Redesigning a minibinder against the phosphatase YqaB

The target is the fructose-1-phosphate phosphatase YqaB from Planctomycetia.

Target sequence: MHTHTWTPPAGTTGLIFDCDGTLANTMPAHYRAWTALLGRFGIPFPEPRFYAMGGMPTASIIRILAGEVGVAVPDVDAMVHEKEQTFLTLLEAVVPIEPVVGIASAHRGKLPIAVASGGYRDTITRTLDRLAIRDWFDAIVTAEDTARHKPDPDVFLEAAKRLGVESAKCVVFEDTDIGLEAARRAGMLGVDVRPWVTRV

Starting binder: MSEKKKKVFEKIEKILDKIKDGSVDVKLNSKFLLYSYYENEILKLFEENGVDDEEFEDEMLDKLADEVVEHFS

Folding the sequences together gives this model.
């Protein structure tokens, strides 16, 4: 167990966690949901591209990938819904990313902590419920809560606002380049958790 | 279309024209980064001008995706 070997910089007053690939080992399940959806439309999605696009909204991924192969997307929201429903069927296999969850566990009730995700509220809350950690967080910010998406900082700024803490005194835990750039733009310290995650 | 939507549409057309002509304000070597940059600019335009019309918003983002993909094709 690699819990709480990490110590916040002096003066830190809030911790903000991404969910997918940061708290929850959900990226393999998301990739399976993507290939199930996109396979029906003949849209290729190699796994390296999936990780490179990490942090982009589901609808944005669909529009770019479909555009590349000239596939019409008459109802992107229906495709988003289908992808998210498939992902939910895969939640039973999801496990915590223990080093990151350990940091959240060590600081819950001692510092304000939040989730800030580019994912959708129903999916994120069910993921956190699967890990039995939803009630640890003082705020949960999802795609529905802000007009702009990562790498725009709005999701992290909204999280800090809900925690009642200054942005400059927050630390963000993230597993994507897009998310780390969002943290930088928010004026927050971004911690790249990818070195702590064992991929299968 | 409403006056709010017309104002926003004109600004989005200028963005699409810059992408089409290769005269973008930012030089990004990834279609994902270019899409994300202008997606957020367009979302900001919707917010600032009080546009709250899902079909119009989807149409504008579809146009952006098509133009970005074409730019890198």
């Amino acid at each position: 167990m690699h819990t709480h070997t990490w110590t916040p910089p002096a003066g830190t007053t809030g911790l903000i966690f991404d969910c997918d690939g940061t708290l929850a080992n959900t990226m393999p399940a998301h990739y399976r949901a993507w290939t199930a959806l996109l396979g029906r439309f003949g849209i290729p999605f190699p796994e390296p591209r999936f990780y490179a696009m990490g942090g982009m909204p589901t609808a944005s991924i669909i529009r770019i990938l479909a555009g590349e192969v000239g596939v019409a997307v008459p109802d992107v929201d229906a495709m988003v819904h289908e992808k998210e429903q498939t992902f939910l069927t895969l939640l039973e296999a999801v496990v915590p990313i223990e080093p990151v969850v350990g940091i959240a566990s060590a600081h819950r009730g001692k510092l304000p902590i939040a989730v800030a995700s580019g994912g959708y509220r129903d999916t994120i809350t069910r993921t956190l419920d699967r890990l039995a950690i939803r009630d640890w967080f003082d705020a949960i910010v999802t795609a529905e809560d802000t007009a702009r998406h990562k790498p725009d900082p709005d999701v992290f700024l909204e999280a800090a606002k809900r925690l009642g803490v200054e942005s400059a005194k927050c630390v963000v835990f993230e597993d994507t380049d897009i998310g780390l750039e969002a943290a930088r733009r928010a004026g927050m310290l971004g911690v790249d958790v990818r070195p702590w995650v064992t991929r299968v | 279309m409403s006056e709010k939507k017309k104002k926003v549409f004109e600004k989005i057309e200028k963005i699409l024209d810059k992408i089409k002509d290769g005269s973008v304000d930012v030089k990004l070597n990834s279609k994902f980064l270019l899409y994300s940059y202008y997606e957020n600019e367009i979302l900001k335009l919707f917010e600032e001008n009080g546009v709250d019309d899902e079909e119009f918003e989807d149409e504008m983002l579809d146009k952006l995706a098509d133009e970005v993909v074409e730019h890198f094709s």

All structures here are modelled, and the effects on binding are predicted from them, not measured.

Is the L43F+E54D variant a stronger binder than the start? No, it is predicted to bind about as well, so the start remains the current lead. On binder helix 2, the larger Phe43 still touches target Arg148 but trades Ala147 for His149. On helix 3, the shorter Asp54 withdraws from the like charge of target Asp77.

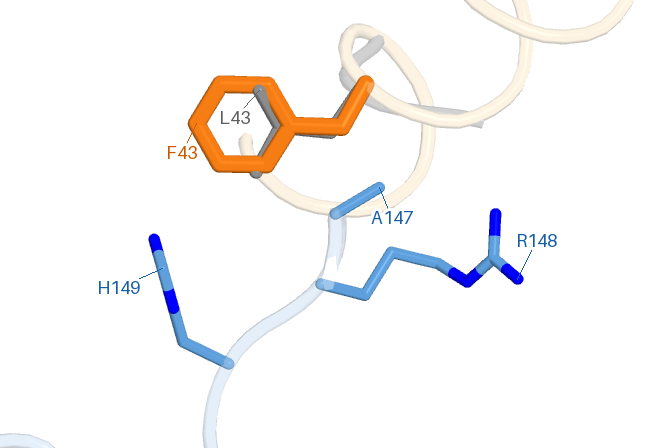
L43F, with the old side chain gray, the new one orange, and target Ala147, Arg148 and His149 blue. These views use one predicted model apiece and draw its polar contacts as dashes; the text goes by what most predictions agree on, which may be fewer bonds.

Were the binder to carry L43I+E54V, how would it fare? Likely far worse than the current lead. The changes put beta-branched residues where the binder faced target Ala147, Arg148 and Asp77. Such residues can weaken helices, but no reliable complex emerges to support that explanation.

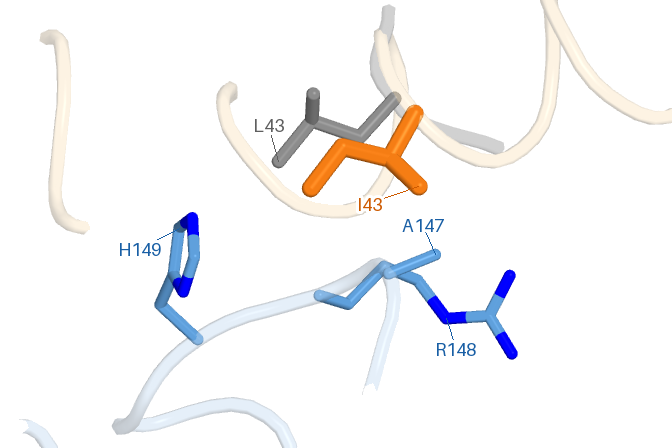
L43I, overlaid on the earlier pose, beside target Ala147, Arg148 and His149.

Should we expect K31V+D58H to boost binding? Yes, a boost is likely, and both changes carry forward. On helix 2, Val31 still packs against target Ile64, giving up lysine's salt bridge to Glu68 but escaping the positive Arg49. On helix 3, His58 loses aspartate's bonds to target Arg63 and hydrogen-bonds to Asp77, formerly a like-charged neighbor. Relief of repulsion at either site may explain the gain.

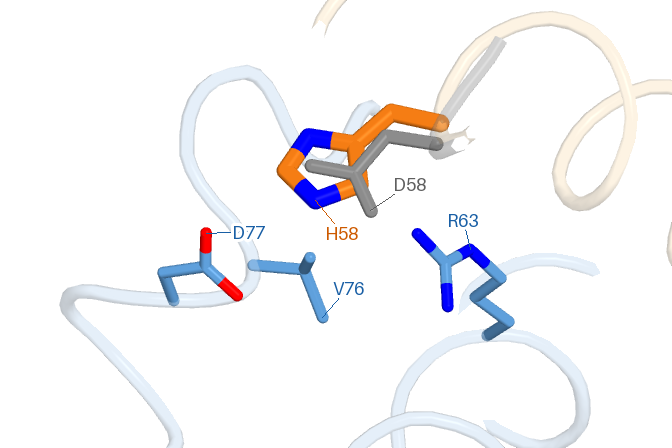
D58H among target Arg63, Val76 and Asp77.

Does F32Y+E39D give better affinity than the current lead has? No, predicted affinity is much poorer. On helix 2, Phe32 rests against target Met56 and Ile178, and binder Glu39 hydrogen-bonds to target Ser60. An added hydroxyl may suit the greasy patch badly, or aspartate may fall short of the serine, but the variant's placement is too uncertain to tell.

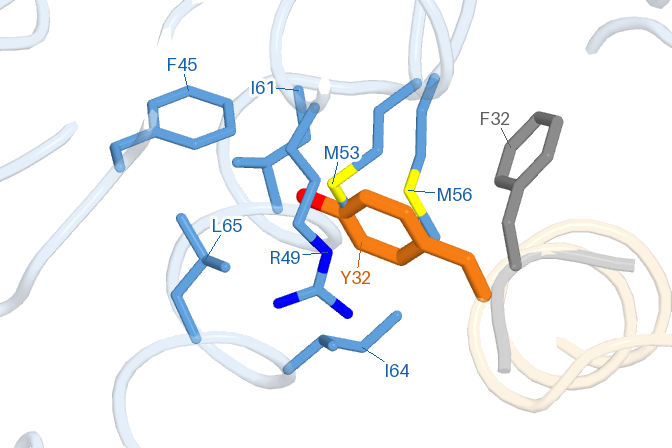
F32Y, overlaid on the earlier pose, near target Arg49, Met53 and Met56.

Is the S36M variant a stronger binder? Yes, it is predicted to be stronger and becomes the current lead. Ser36 on helix 2 only grazes target Met56 and Pro151, whereas methionine settles against Met56 and Pro57. A long, flexible, nonpolar side chain probably fills space that serine leaves empty.

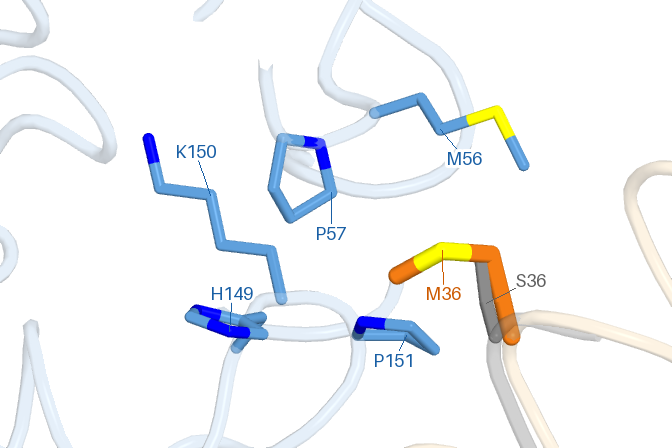
S36M beside target Met56, Pro57 and Pro151.

How would the binder fare with N40G+E67F? Likely far worse. On helix 2, Gly40 loses asparagine's hydrogen bond to the backbone of target His149, and binder Glu47 loses its salt bridge to target Arg148. Position 67 on helix 3 makes no lasting contact either way. Glycine, which also loosens helices, is the likelier cause, though it is not tested alone.

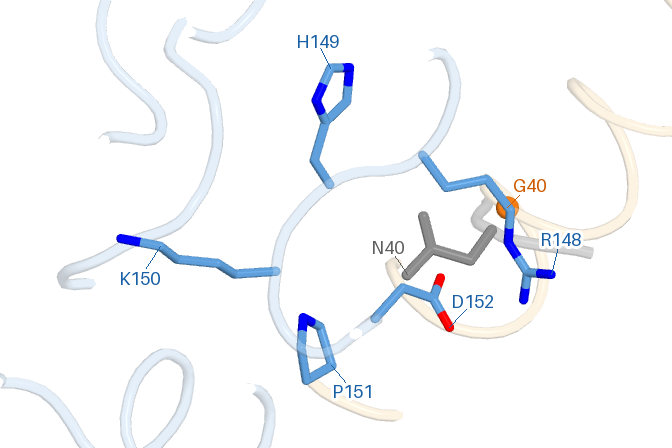
N40G beside target Arg148, His149 and Asp152.

Should we expect E54W+H58Q to boost binding? No, expect a steep decline. On helix 3, Trp54 gains packing and a hydrogen bond with target Asp77. Binder Gln58 keeps the bond that histidine now makes to target Arg63, but loses Val76 and Asp77. The histidine ring may fit this spot better, or the bulky tryptophan may be awkward.

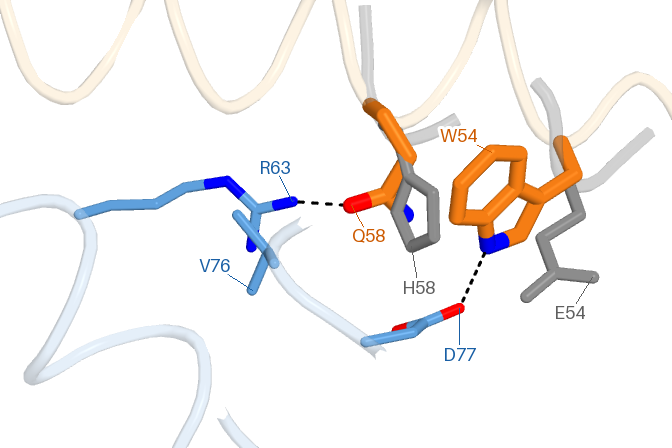
H58Q and E54W with target Arg63, Val76 and Asp77.

Does N40R+E47K give better affinity? No, the computed affinity is far poorer. The changes replace the helix 2 residues that bond to target His149 and Arg148. Two positive side chains near that arginine could repel it, although the modelling yields no trustworthy arrangement to check.

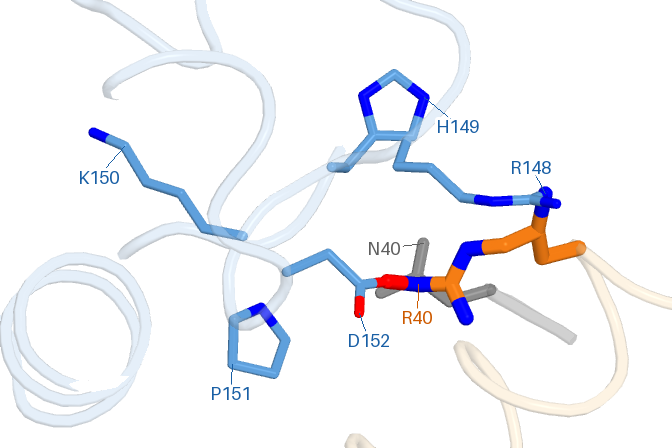
N40R near target Arg148, His149 and Asp152.

Is the E47Q+V68A variant a stronger binder? No, it is predicted to be weaker. The binder's neutral Gln47 leans on target Ala147 instead of pairing with Arg148, and Ala68 on helix 3 loses valine's light touch on target Ile64. Losing either the charge pair or nonpolar packing could be responsible.

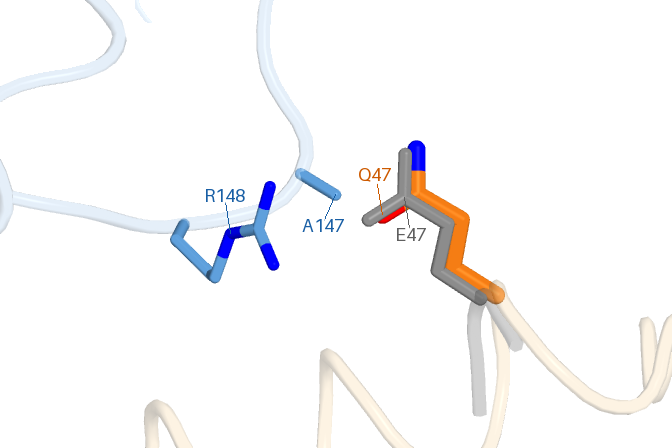
E47Q beside target Ala147 and Arg148.

Were the binder to carry E39Y+N40H, how would it compare? Likely far worse than the current lead. Binder His40 keeps the backbone bond to target His149 and adds a hydrogen bond to Asp152. However, binder Tyr39 swaps the bond to target Ser60 for packing on Pro57, and the salt bridge to Arg148 disappears. These losses may outweigh the new contacts.

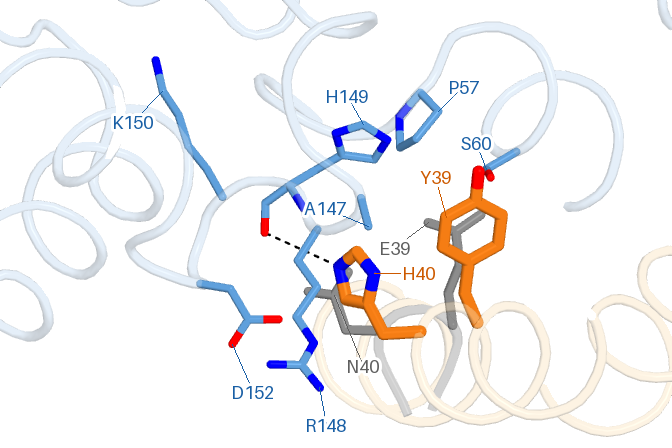
N40H and E39Y with target Pro57, Ser60, His149 and Asp152.

Should we expect F32P+Y37H to boost binding? Yes, a boost is likely, and both helix 2 changes stay. Binder Pro32 holds on to target Met53 and Met56 but releases Ile178, which binder Leu33 takes up. Binder His37 brushes target Arg185, where tyrosine had no steady partner, and binder Met36 extends to target His149 and Pro151. This repacking may explain the gain, despite binder His58 losing its bond to target Asp77.

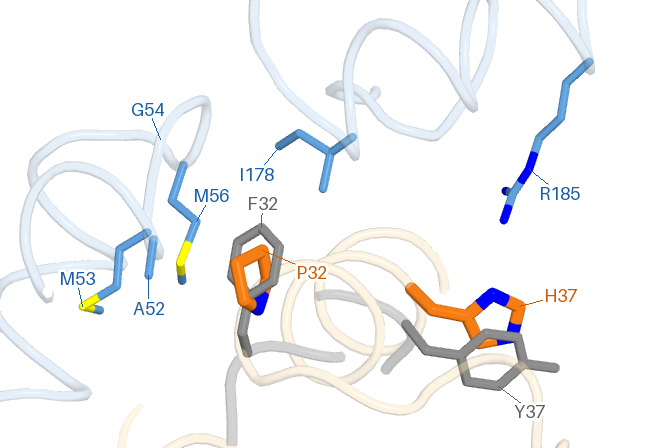
F32P and Y37H with target Met53, Met56, Ile178 and Arg185.

Does G50E+A65I give better affinity? No, much poorer affinity is predicted. Binder position 50, in a loop, has no stable target contact before or after. On helix 3, Ile65 touches target Arg63 and Ile64 as alanine does, but binder Asp62 loses its salt bridge to that arginine, and binder Tyr35 and His58 lose some packing. The added bulk may wedge the surfaces apart.

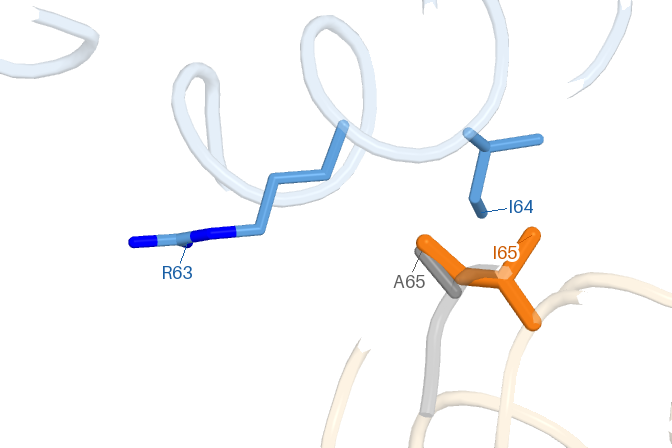
A65I against target Arg63 and Ile64.

Is the E13K+A65I variant a stronger binder? No, it is modelled as far weaker. Position 13 on helix 1 stays off the interface, while binder Ile65 keeps only target Arg63. Binder Tyr35 lets go of target Met56 and Ser60, and binder His58 of target Val76. Two rounds with similar losses point to isoleucine crowding this site, though neither isolates it.

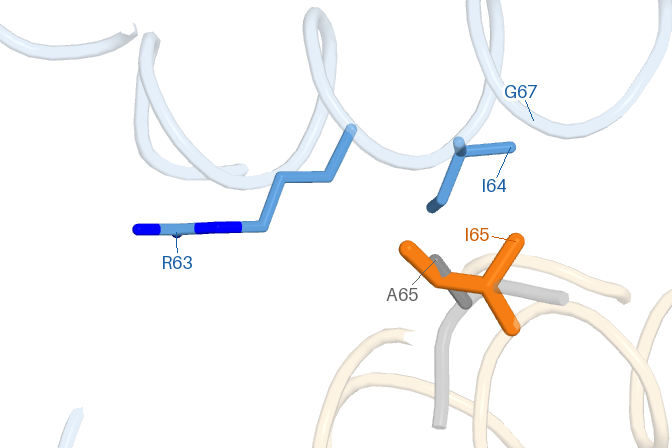
A65I with target Arg63, Ile64 and Gly67.

How would the binder fare with Y35L? Likely far worse. Tyr35 on helix 2 spans target Met56, Ser60 and Ile64, and with leucine the binder finds no dependable position. The broad aromatic side chain probably provides an anchor that leucine cannot replace.

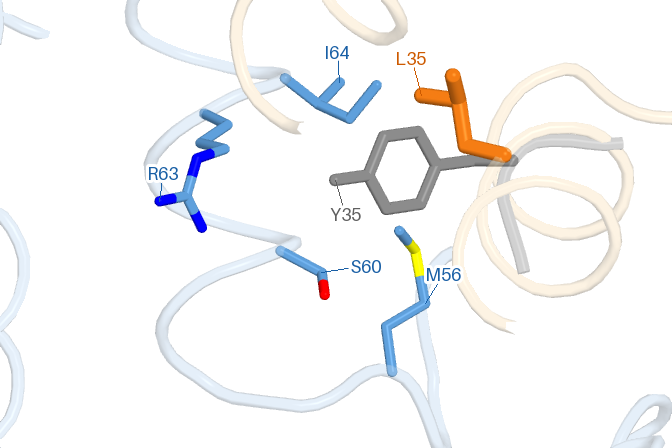
Y35L, overlaid on the earlier pose, near target Met56, Ser60 and Ile64.

Should we expect L33Y+E54L to boost binding? Yes, a boost is likely, and this becomes the current lead. On helix 2, Tyr33 keeps leucine's contacts with target Ile178 and Glu181, adds Pro151, and hydrogen-bonds to the backbone of Asp177. Binder Leu54 makes no regular contact but removes a negative charge near target Asp77. Either change could contribute.

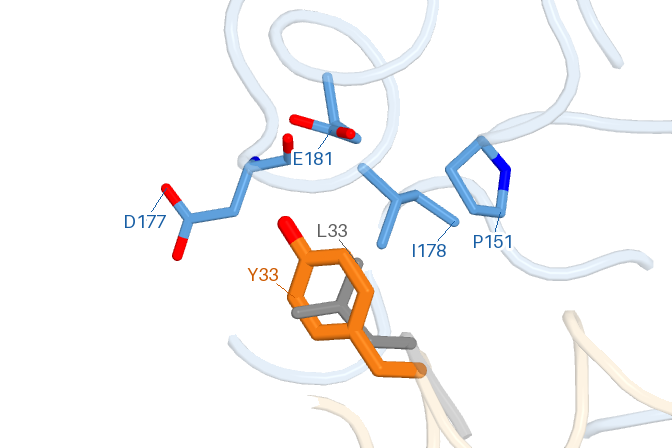
L33Y among target Pro151, Asp177, Ile178 and Glu181.

Does M36S give better affinity? No, poorer affinity is predicted, so methionine stays. Binder Met36 touches target Met56, Pro57, His149 and Pro151, while serine retains only Pro151. The reversal supports the idea that this space needs filling.

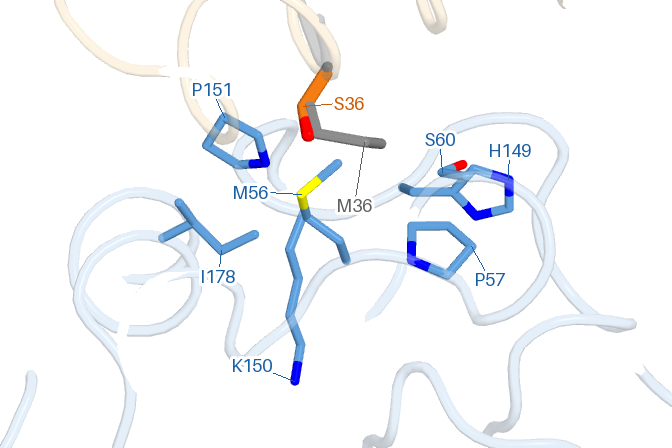
M36S with target Met56, Pro57, His149 and Pro151.

The best design overall carries K31V+F32P+L33Y+S36M+Y37H+E54L+D58H and is predicted to bind far better than the start.

Final sequence: MSEKKKKVFEKIEKILDKIKDGSVDVKLNSVPYLYMHYENEILKLFEENGVDDLEFEHEMLDKLADEVVEHFS

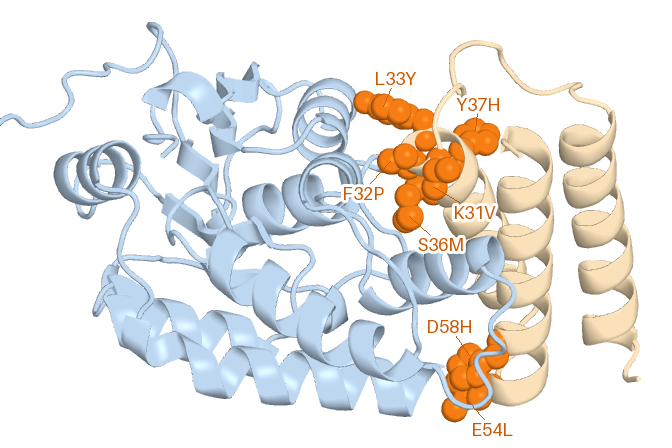
The final complex, with the target pale blue, the binder pale orange and the changed side chains as orange spheres.

Against this target, the predictions favor a helix 2 with an aromatic Tyr35 over target Met56, Ser60 and Ile64, and a long nonpolar Met36 reaching target Pro57 and Pro151. Single changes support both. Paired changes suggest that the binder also benefits from nonpolar Val31, compact Pro32, a Tyr33 that both packs and hydrogen-bonds, and His58 with an uncharged residue 54 near target Asp77.

They also favor keeping the polar links from binder Glu39, Asn40, Glu47 and Asp62 to target Ser60, the His149 backbone, Arg148 and Arg63, respectively. On the binder, they argue against shrinking positions 35 or 36 and, less directly, against bulk at 65, glycine at 40, and positive charge facing target Arg148.